The target is an antibiotic biosynthesis monooxygenase from Kutzneria sp. CA-103260.

Target sequence: MSNGAVIIISVTTTLADRSDRDRLAELLTASRVETLKEPGVVEYKITADFRDPRVLHSLEIYRDEAGLRAHAEAPHLRAVLAATSTMDIKMDATAWTGDTEPFDLSSFLV

Starting nanobody binder, numbered sequentially along the chain: QVQLVESGGGLVQPGRSLRLSCAASGYSGSIILMAWYRQAPGKQRELVASIYLGLTTIYADSVKGRFTISRDNGKNTVYLQMNSLKPEDTAVYYCNVNRSDYWGQGTQVTVSS

Folding the sequences together gives this model.
């Protein structure tokens, strides 16, 4: 496996209502402070859905499988999982691998 | 079509152990969270344990130290090792993926002397 392959995870999370969505967003935002200190994390974005007030989107990019594993085992993630264990949450997730070097858009010719 | 198939339940005496298995198939996304729930007669279904990416586990207080959830890496199979079983663990046990609305038939666990 190439050392240049990042792991990209997209999660769409639907909560019971806006109040629960905002509470999860607060928990994830606080956890993100610690997540961004992890050397294996390239990106950790959390956004509210423009049209559905119950929905959050997350984009997570990890340098490699070791980075993902370290995040999955992190105390700050465990705290979020515990705090939300009884919430009405539906998650839809997709994962990809990709090149660690950004694609050079200027190379794209018509 | 999503299928969840639970197995491993049975009738056992208090203090004994059982190991539950669940195979998930037909789920169209990536499964990042797998869980066991249980439902006793006249009660609501409750979370027993969950496991995030096969690594991070959360347990209901009533089962901590007695039950262990695990996931087969790279497969959509989740297990629940239930030790030191008590009569109050009697229930139908269900697995779940990503907290979805999909449910299987469940597997009955009965703990009785």
């Amino acid at each position: 496996m190439s050392n240049g392959a990042v792991i990209i995870i997209s999660v769409t999370t639907t909560l019971a209502d806006r109040s629960d969505r905002d509470r999860l967003a607060e928990l994830l935002t606080a956890s993100r402070v610690e997540t961004l200190k992890e050397p294996g994390v390239v990106e950790y974005k959390i956004t509210a859905d423009f049209r559905d007030p119950r929905v959050l989107h997350s984009l997570e990019i990890y340098r490699d499988e070791a980075g993902l594993r370290a995040h999955a085992e992190a105390p700050h993630l465990r705290a979020v999982l515990a705090a939300t264990s009884t919430m009405d949450i539906k998650m839809d997730a997709t994962a990809w691998t990709g090149d660690t070097e950004p694609f050079d858009l200027s190379s794209f010719l018509v | 079509q999503v299928q969840l198939v639970e197995s491993g339940g049975g009738l056992v005496q208090p203090g004994r152990s059982l190991r539950l298995s669940c195979a998930a198939s037909g789920y169209s996304g990536s499964i990042i969270l797998m869980a066991w729930y249980r439902q006793a007669p006249g009660k609501q279904r409750e979370l027993v344990a969950s496991i995030y990416l096969g690594l991070t586990t959360i347990y209901a207080d009533s089962v901590k130290g007695r039950f262990t959830i695990s996931r087969d890496n790279g497969k959509n199979t989740v297990y629940l090792q239930m030790n030191s079983l008590k009569p109050e663990d009697t229930a139908v046990y269900y697995c779940n993926v990503n907290r979805s609305d999909y449910w299987g038939q469940g597997t009955q666990v009965t703990v009785s002397s």

All structures here are computer models, and the binding outcomes drawn from them are predictions rather than measurements.

## Round 1: L55I

What happens when the binder's CDR2 takes the mutation L55I? The variant is predicted to bind better and becomes the parent, the design on which further mutations are made. Both side chains rest against the target's helical R69, A72 and E73. Elsewhere, binder Y27 gains a hydrogen bond to the backbone of target M91, and binder N98 gains contact with that methionine. Isoleucine branches nearer the backbone and may fit the helix more snugly, though its unchanged partners leave the reason open.

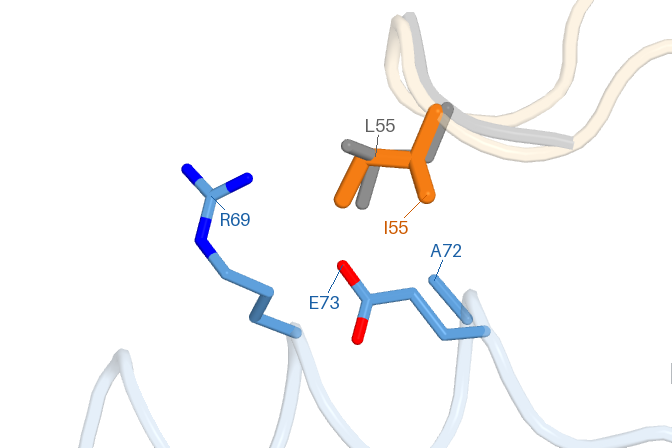
L55I beside target R69, A72 and E73, with the old side chain gray, the new one orange and target residues blue. Only one of the repeated predictions is pictured each time, with dashes for its possible hydrogen bonds; the text goes by what most predictions agree on, which may be fewer bonds.

## Round 2: D101W

How does the binder fare with D101W in CDR3? It comes out behind in the prediction, so the parent stays. The aspartate forms a salt bridge with K90 on a target strand. Tryptophan lies against that lysine but cannot pair with its charge, which probably explains the decline. Binder S30 also loses its packing against target A93.

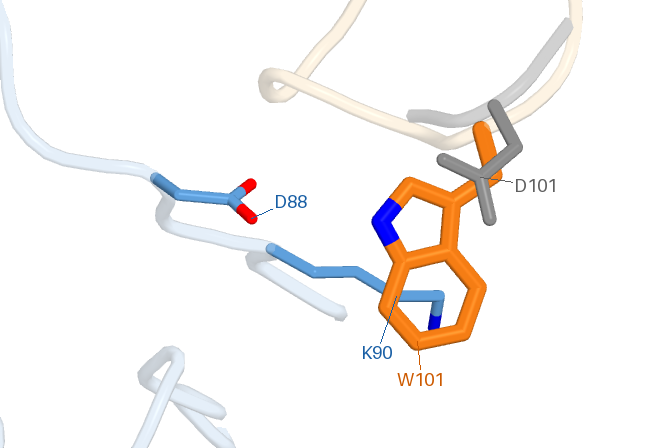
D101W with target D88 and K90.

## Round 3: Y52T

What does Y52T do in the binder's CDR2? This variant is far inferior by the score and is dropped. Tyrosine spans the target's helical A72, L77 and L81, whereas threonine reaches only L81. Binder L53 picks up A72, but that apparently cannot replace a broad ring covering a nonpolar patch.

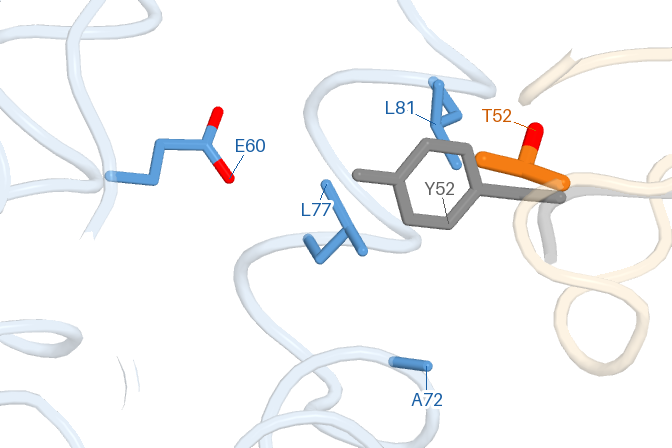
Y52T with target E60, A72, L77 and L81.

## Round 4: Y52W

And what of a larger ring at that position, Y52W? Binding is predicted to be much worse, and tyrosine stays. Despite its size, tryptophan also keeps only target L81, losing A72 and L77. The patch seems to need a particular shape rather than bulk alone.

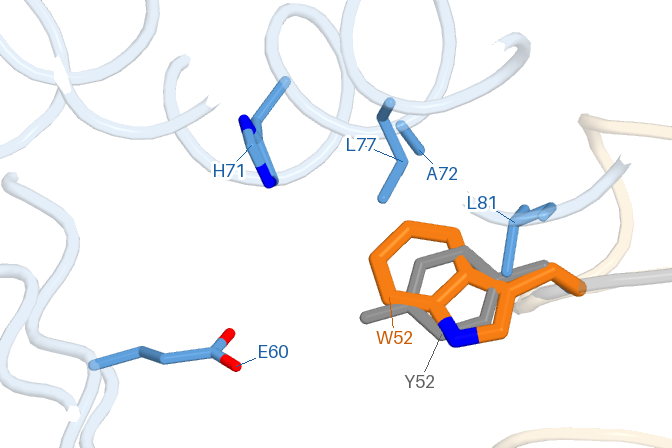
Y52W with target E60, H71, A72, L77 and L81.

## Round 5: Y52R

How does a positive charge fare there, with Y52R? It falls far behind the parent in the prediction. The model cannot place this binder reliably, so its new contacts are unknown. A flexible, charged arginine is plausibly a poor substitute for a ring lying on the target's leucines.

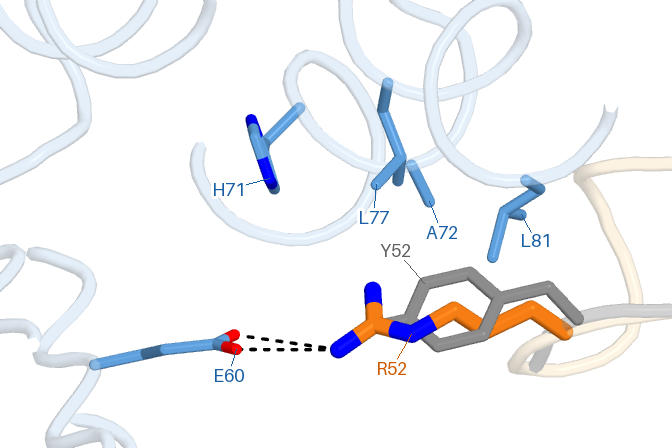
Y52R with target E60, H71, A72, L77 and L81.

## Round 6: S30T, L33F and R99K

What follows when S30T and L33F in CDR1 join R99K in CDR3? The combination is superior by the score and becomes the parent. Binder T30 keeps the serine's hydrogen bonds to the backbone of target A93 and A95, and F33 meets target M91 as leucine did. Binder K99 still lies along target I89 and M91, but hydrogen-bonds to the backbone of M87 instead of T84.

Nearby, binder I32 gains target M91, binder L53 moves from target L68 to A72, and binder Y52 lets go of A72. The hydrogen bond from binder Y27 disappears. Better nonpolar packing around M91 may help, but no single mutation can be credited.

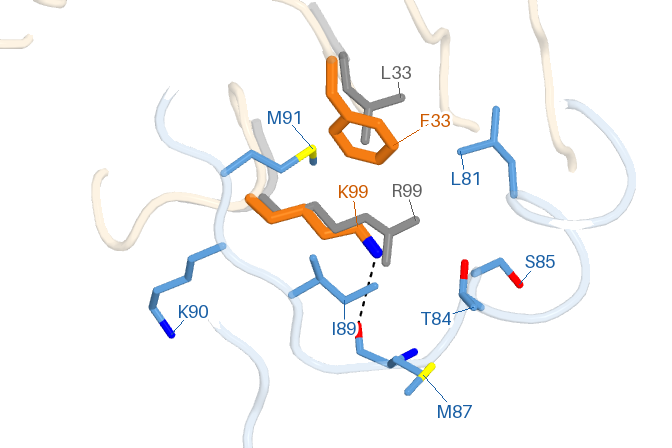
R99K and L33F with target L81, T84, M87, I89 and M91.

## Round 7: I55L

What if I55L restores the binder's original leucine in this new setting? The variant is predicted to bind much worse, so isoleucine stays. Leucine keeps target R69 and A72 but misses E73. Other contacts rearrange too: binder I32 leaves target M91, and binder K99 loses its hydrogen bond to target M87. Together with round 1, this suggests that branching at position 55 affects how the whole binder sits.

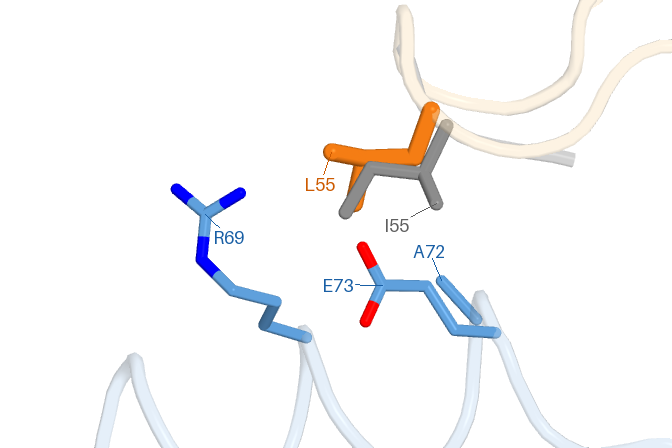
I55L with target R69, A72 and E73.

## Round 8: T30S, I32L and K99R

How do the reversions T30S and K99R fare alongside I32L in CDR1? The set is inferior by the score and is not kept. Binder S30 matches the threonine's contacts. Binder L32 retains target A93 but loses V11 and M91, while binder R99 adds a hydrogen bond to the backbone of target T84 and also leaves M91. Thinner coverage of the target's nonpolar strand residues is a likely cost, though the mutations' effects cannot be separated.

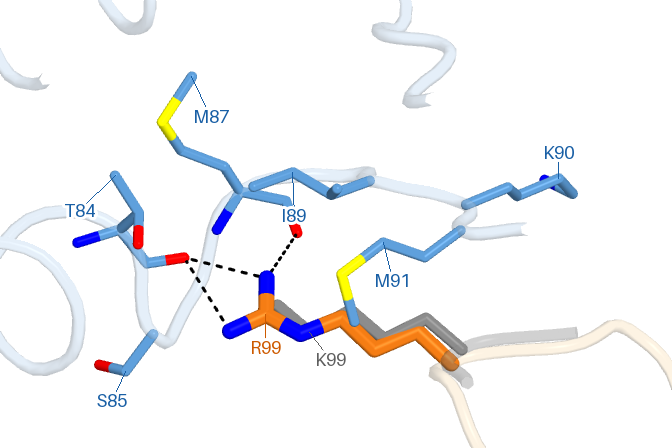
K99R with target T84, M87, I89 and M91.

## Round 9: I32M, T56D and N98L

What comes of changing all three binder loops with I32M, T56D and N98L? The result trails the parent by a wide margin in the prediction and is discarded. No dependable binding arrangement emerges. In the parent, I32 covers target V11, M91 and A93, T56 hydrogen-bonds to the backbone of target A72, and N98 pairs backbone to backbone with target M91. A negative charge near a backbone carbonyl could be unfavorable at 56, but any of the mutations might be responsible.

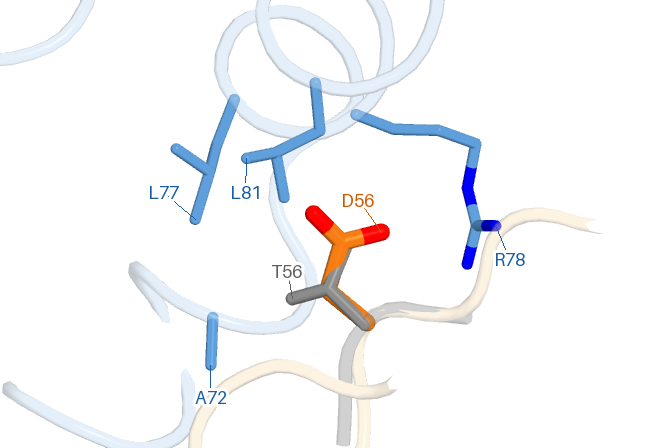
T56D with target A72, L77, R78 and L81, the variant overlaid on the parent's pose.

## Round 10: D101L

Where does D101L leave the binder? Predicted binding is much worse, and the parent stands. The salt bridge to target K90 vanishes, and leucine finds no lasting partner on the target. Binder I32 also loses target M91. As with tryptophan, the missing negative charge is the likeliest explanation.

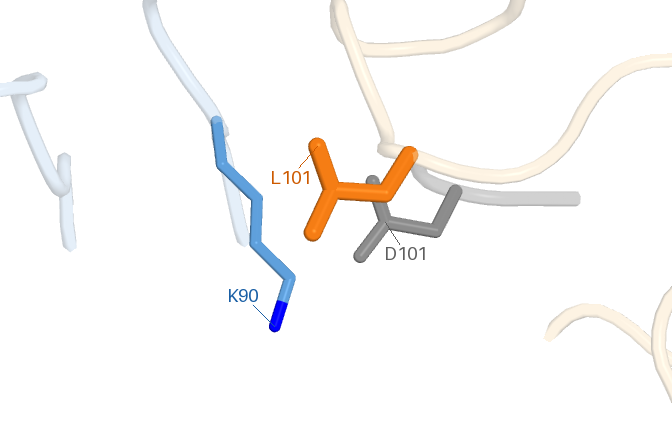
D101L with target K90.

## Round 11: T30D, I58Y and K99D

What is the effect of T30D and K99D together with I58Y in CDR2? By the score, this variant is far inferior and goes no further. Binder D30 preserves the hydrogen bonds to the target strand, though its packing slides from A93 toward A95. Binder Y58 gives up target L81, keeps A82 and hydrogen-bonds to S85. Binder D99 loses target M91, switches its hydrogen bond from M87 to I89, and sits near the negative target D88. Repulsion there is a plausible cost, although it is not tested alone.

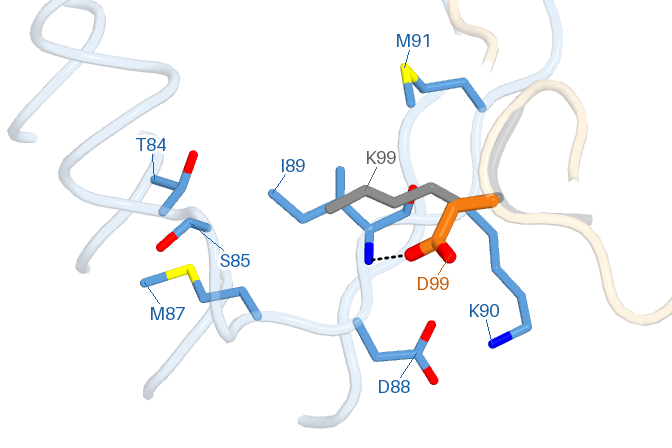
K99D with target M87, D88, I89, K90 and M91.

## Round 12: F33Y, Y52E and T57W

How does the binder respond to F33Y, Y52E and T57W? It lands far behind in the prediction, and all three are dropped. Its position on the target is too uncertain to read contacts from. In the parent, F33 touches target M91, Y52 covers target L77 and L81, and the backbone of T57 hydrogen-bonds to target R78. Losing the tyrosine could be enough, given rounds 3 to 5, but the other mutations may contribute.

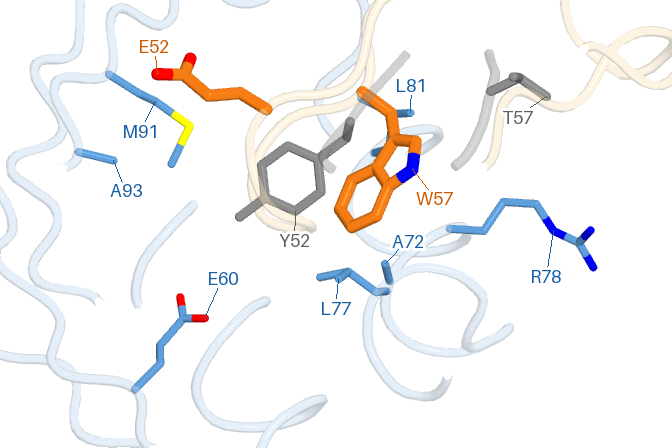
Y52E and T57W with target E60, L77, R78, L81 and M91.

## Round 13: T56S

What does T56S change in the binder's CDR2? The prediction is about level with the parent, which is retained. Threonine hydrogen-bonds to the backbone of target A72 and leans on R78 and L81, while serine only grazes them. The contacts do not explain the tie, though a small hydroxyl side chain may be all this spot needs.

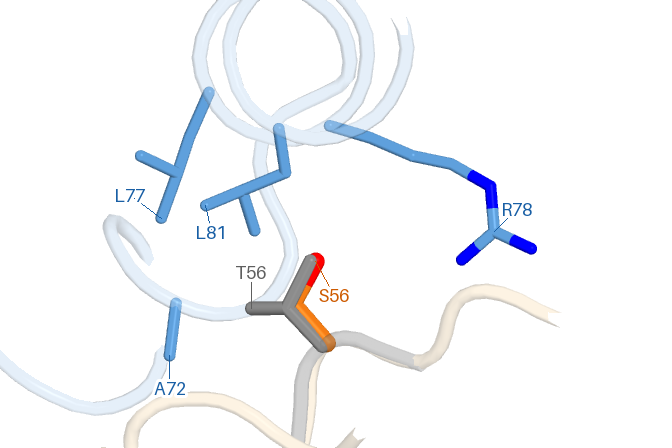
T56S with target A72, L77, R78 and L81.

## Round 14: I55D

What happens with an acid at binder position 55, I55D? The design is predicted to bind far worse, so isoleucine remains. Aspartate might pair with target R69, yet the model settles on no trustworthy complex. It probably sacrifices the isoleucine's nonpolar contact with target A72 and brings a like charge near E73.

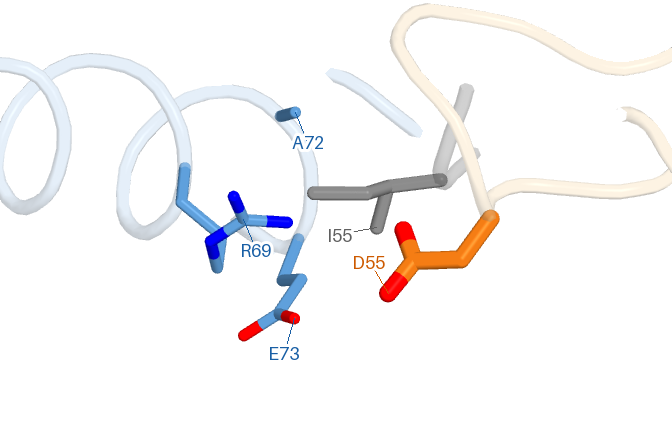
I55D with target R69, A72 and E73.

## Round 15: I58F

How does I58F play out in the binder's CDR2? It comes out ahead in the prediction and becomes the parent. Phenylalanine keeps the isoleucine's contacts with target L81 and A82 and extends to S85 in the following loop. Binder F33 gains target L81 and binder T56 gains target L77, although binder T57 loses its hydrogen bond to target R78. Wider coverage of the helix seems to outweigh that loss. The tyrosine of round 11 missed L81, but it came with other mutations, so the two rings cannot be compared cleanly.

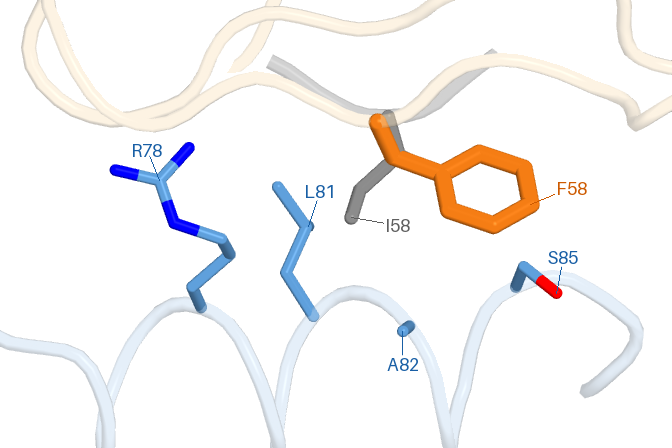
I58F with target R78, L81, A82 and S85.

## Round 16: N98F

What does a ring do in the binder's CDR3, with N98F? The variant is far inferior by the score and is set aside. Asparagine sits against target M91, with their backbones hydrogen-bonded. With phenylalanine the binder shifts, and the ring meets target T14, L15, A16, R54 and D88 instead. Binder I32 takes over the backbone pairing with M91, while binder T30 loses much of its hold on target A93 to A95. The ring may be too bulky for the parent's alignment along the strand.

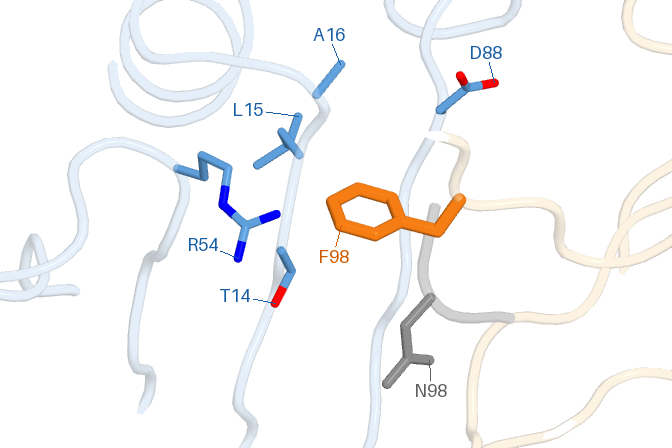
N98F with target T14, L15, A16, R54 and D88, the parent overlaid on the new pose.

## Round 17: D101W

How does D101W fare on the current parent? It is predicted to bind much worse and is not kept. Tryptophan again replaces the salt bridge to target K90 with simple contact. Binder T57 regains its hydrogen bond to target R78, but binder I32, F33 and L53 lose target V11, L81 and A72, respectively. These wider losses may explain why the drop exceeds that of round 2.

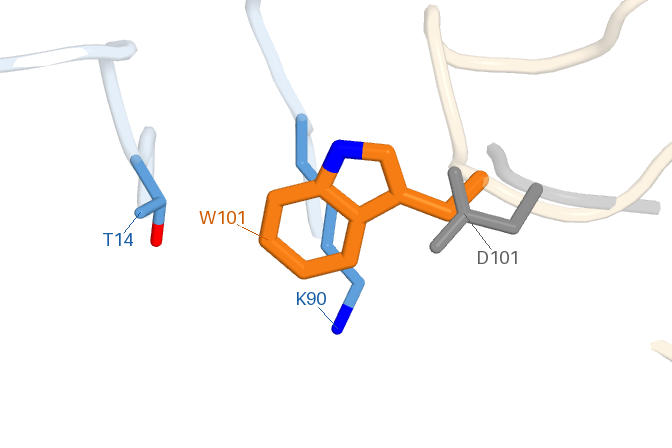
D101W with target T14 and K90.

## What the predictions favor

The best design comes from round 15 and carries S30T, L33F, L55I, I58F and R99K. It is predicted to bind far better than the starting nanobody, with a confidently modeled interface.

Final sequence: QVQLVESGGGLVQPGRSLRLSCAASGYSGTIIFMAWYRQAPGKQRELVASIYLGITTFYADSVKGRFTISRDNGKNTVYLQMNSLKPEDTAVYYCNVNKSDYWGQGTQVTVSS

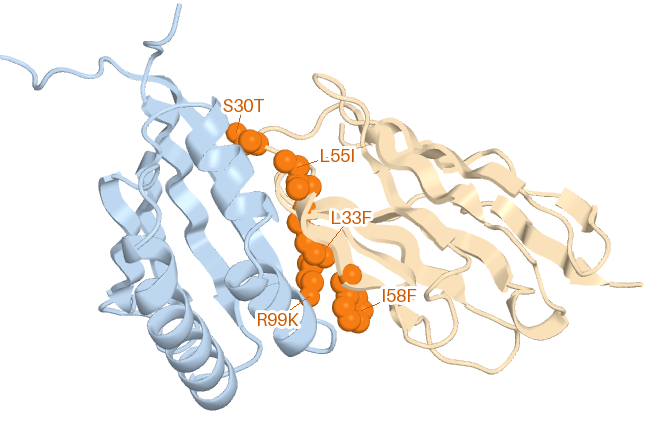
The final complex, with the target pale blue, the binder pale orange and side chains that differ from the start as orange spheres.

On the target's helices, the predictions favor well-fitted, largely nonpolar side chains from CDR2. That means tyrosine at binder position 52 over target L77 and L81, isoleucine at 55 against R69, A72 and E73, and phenylalanine at 58 across L81, A82 and S85. Binder L53 covers target L68 and A72, and either threonine or serine serves at 56.

Along the target's strand, the favored design combines backbone hydrogen bonds from binder T30 and N98 with nonpolar contacts from I32, F33 and the long side chain of K99 around target V11, I89, M91 and A93. Support for the residues at 30, 32, 33 and 99 comes only from grouped mutations. The case for aspartate at 101, paired with target K90, is more direct.

The predictions argue against replacing the binder's Y52, putting leucine or aspartate at 55, placing a bulky ring at 98, or trading the charge at 101 for a nonpolar side chain. Less certainly, they also disfavor an acid at 99, close to the target's D88.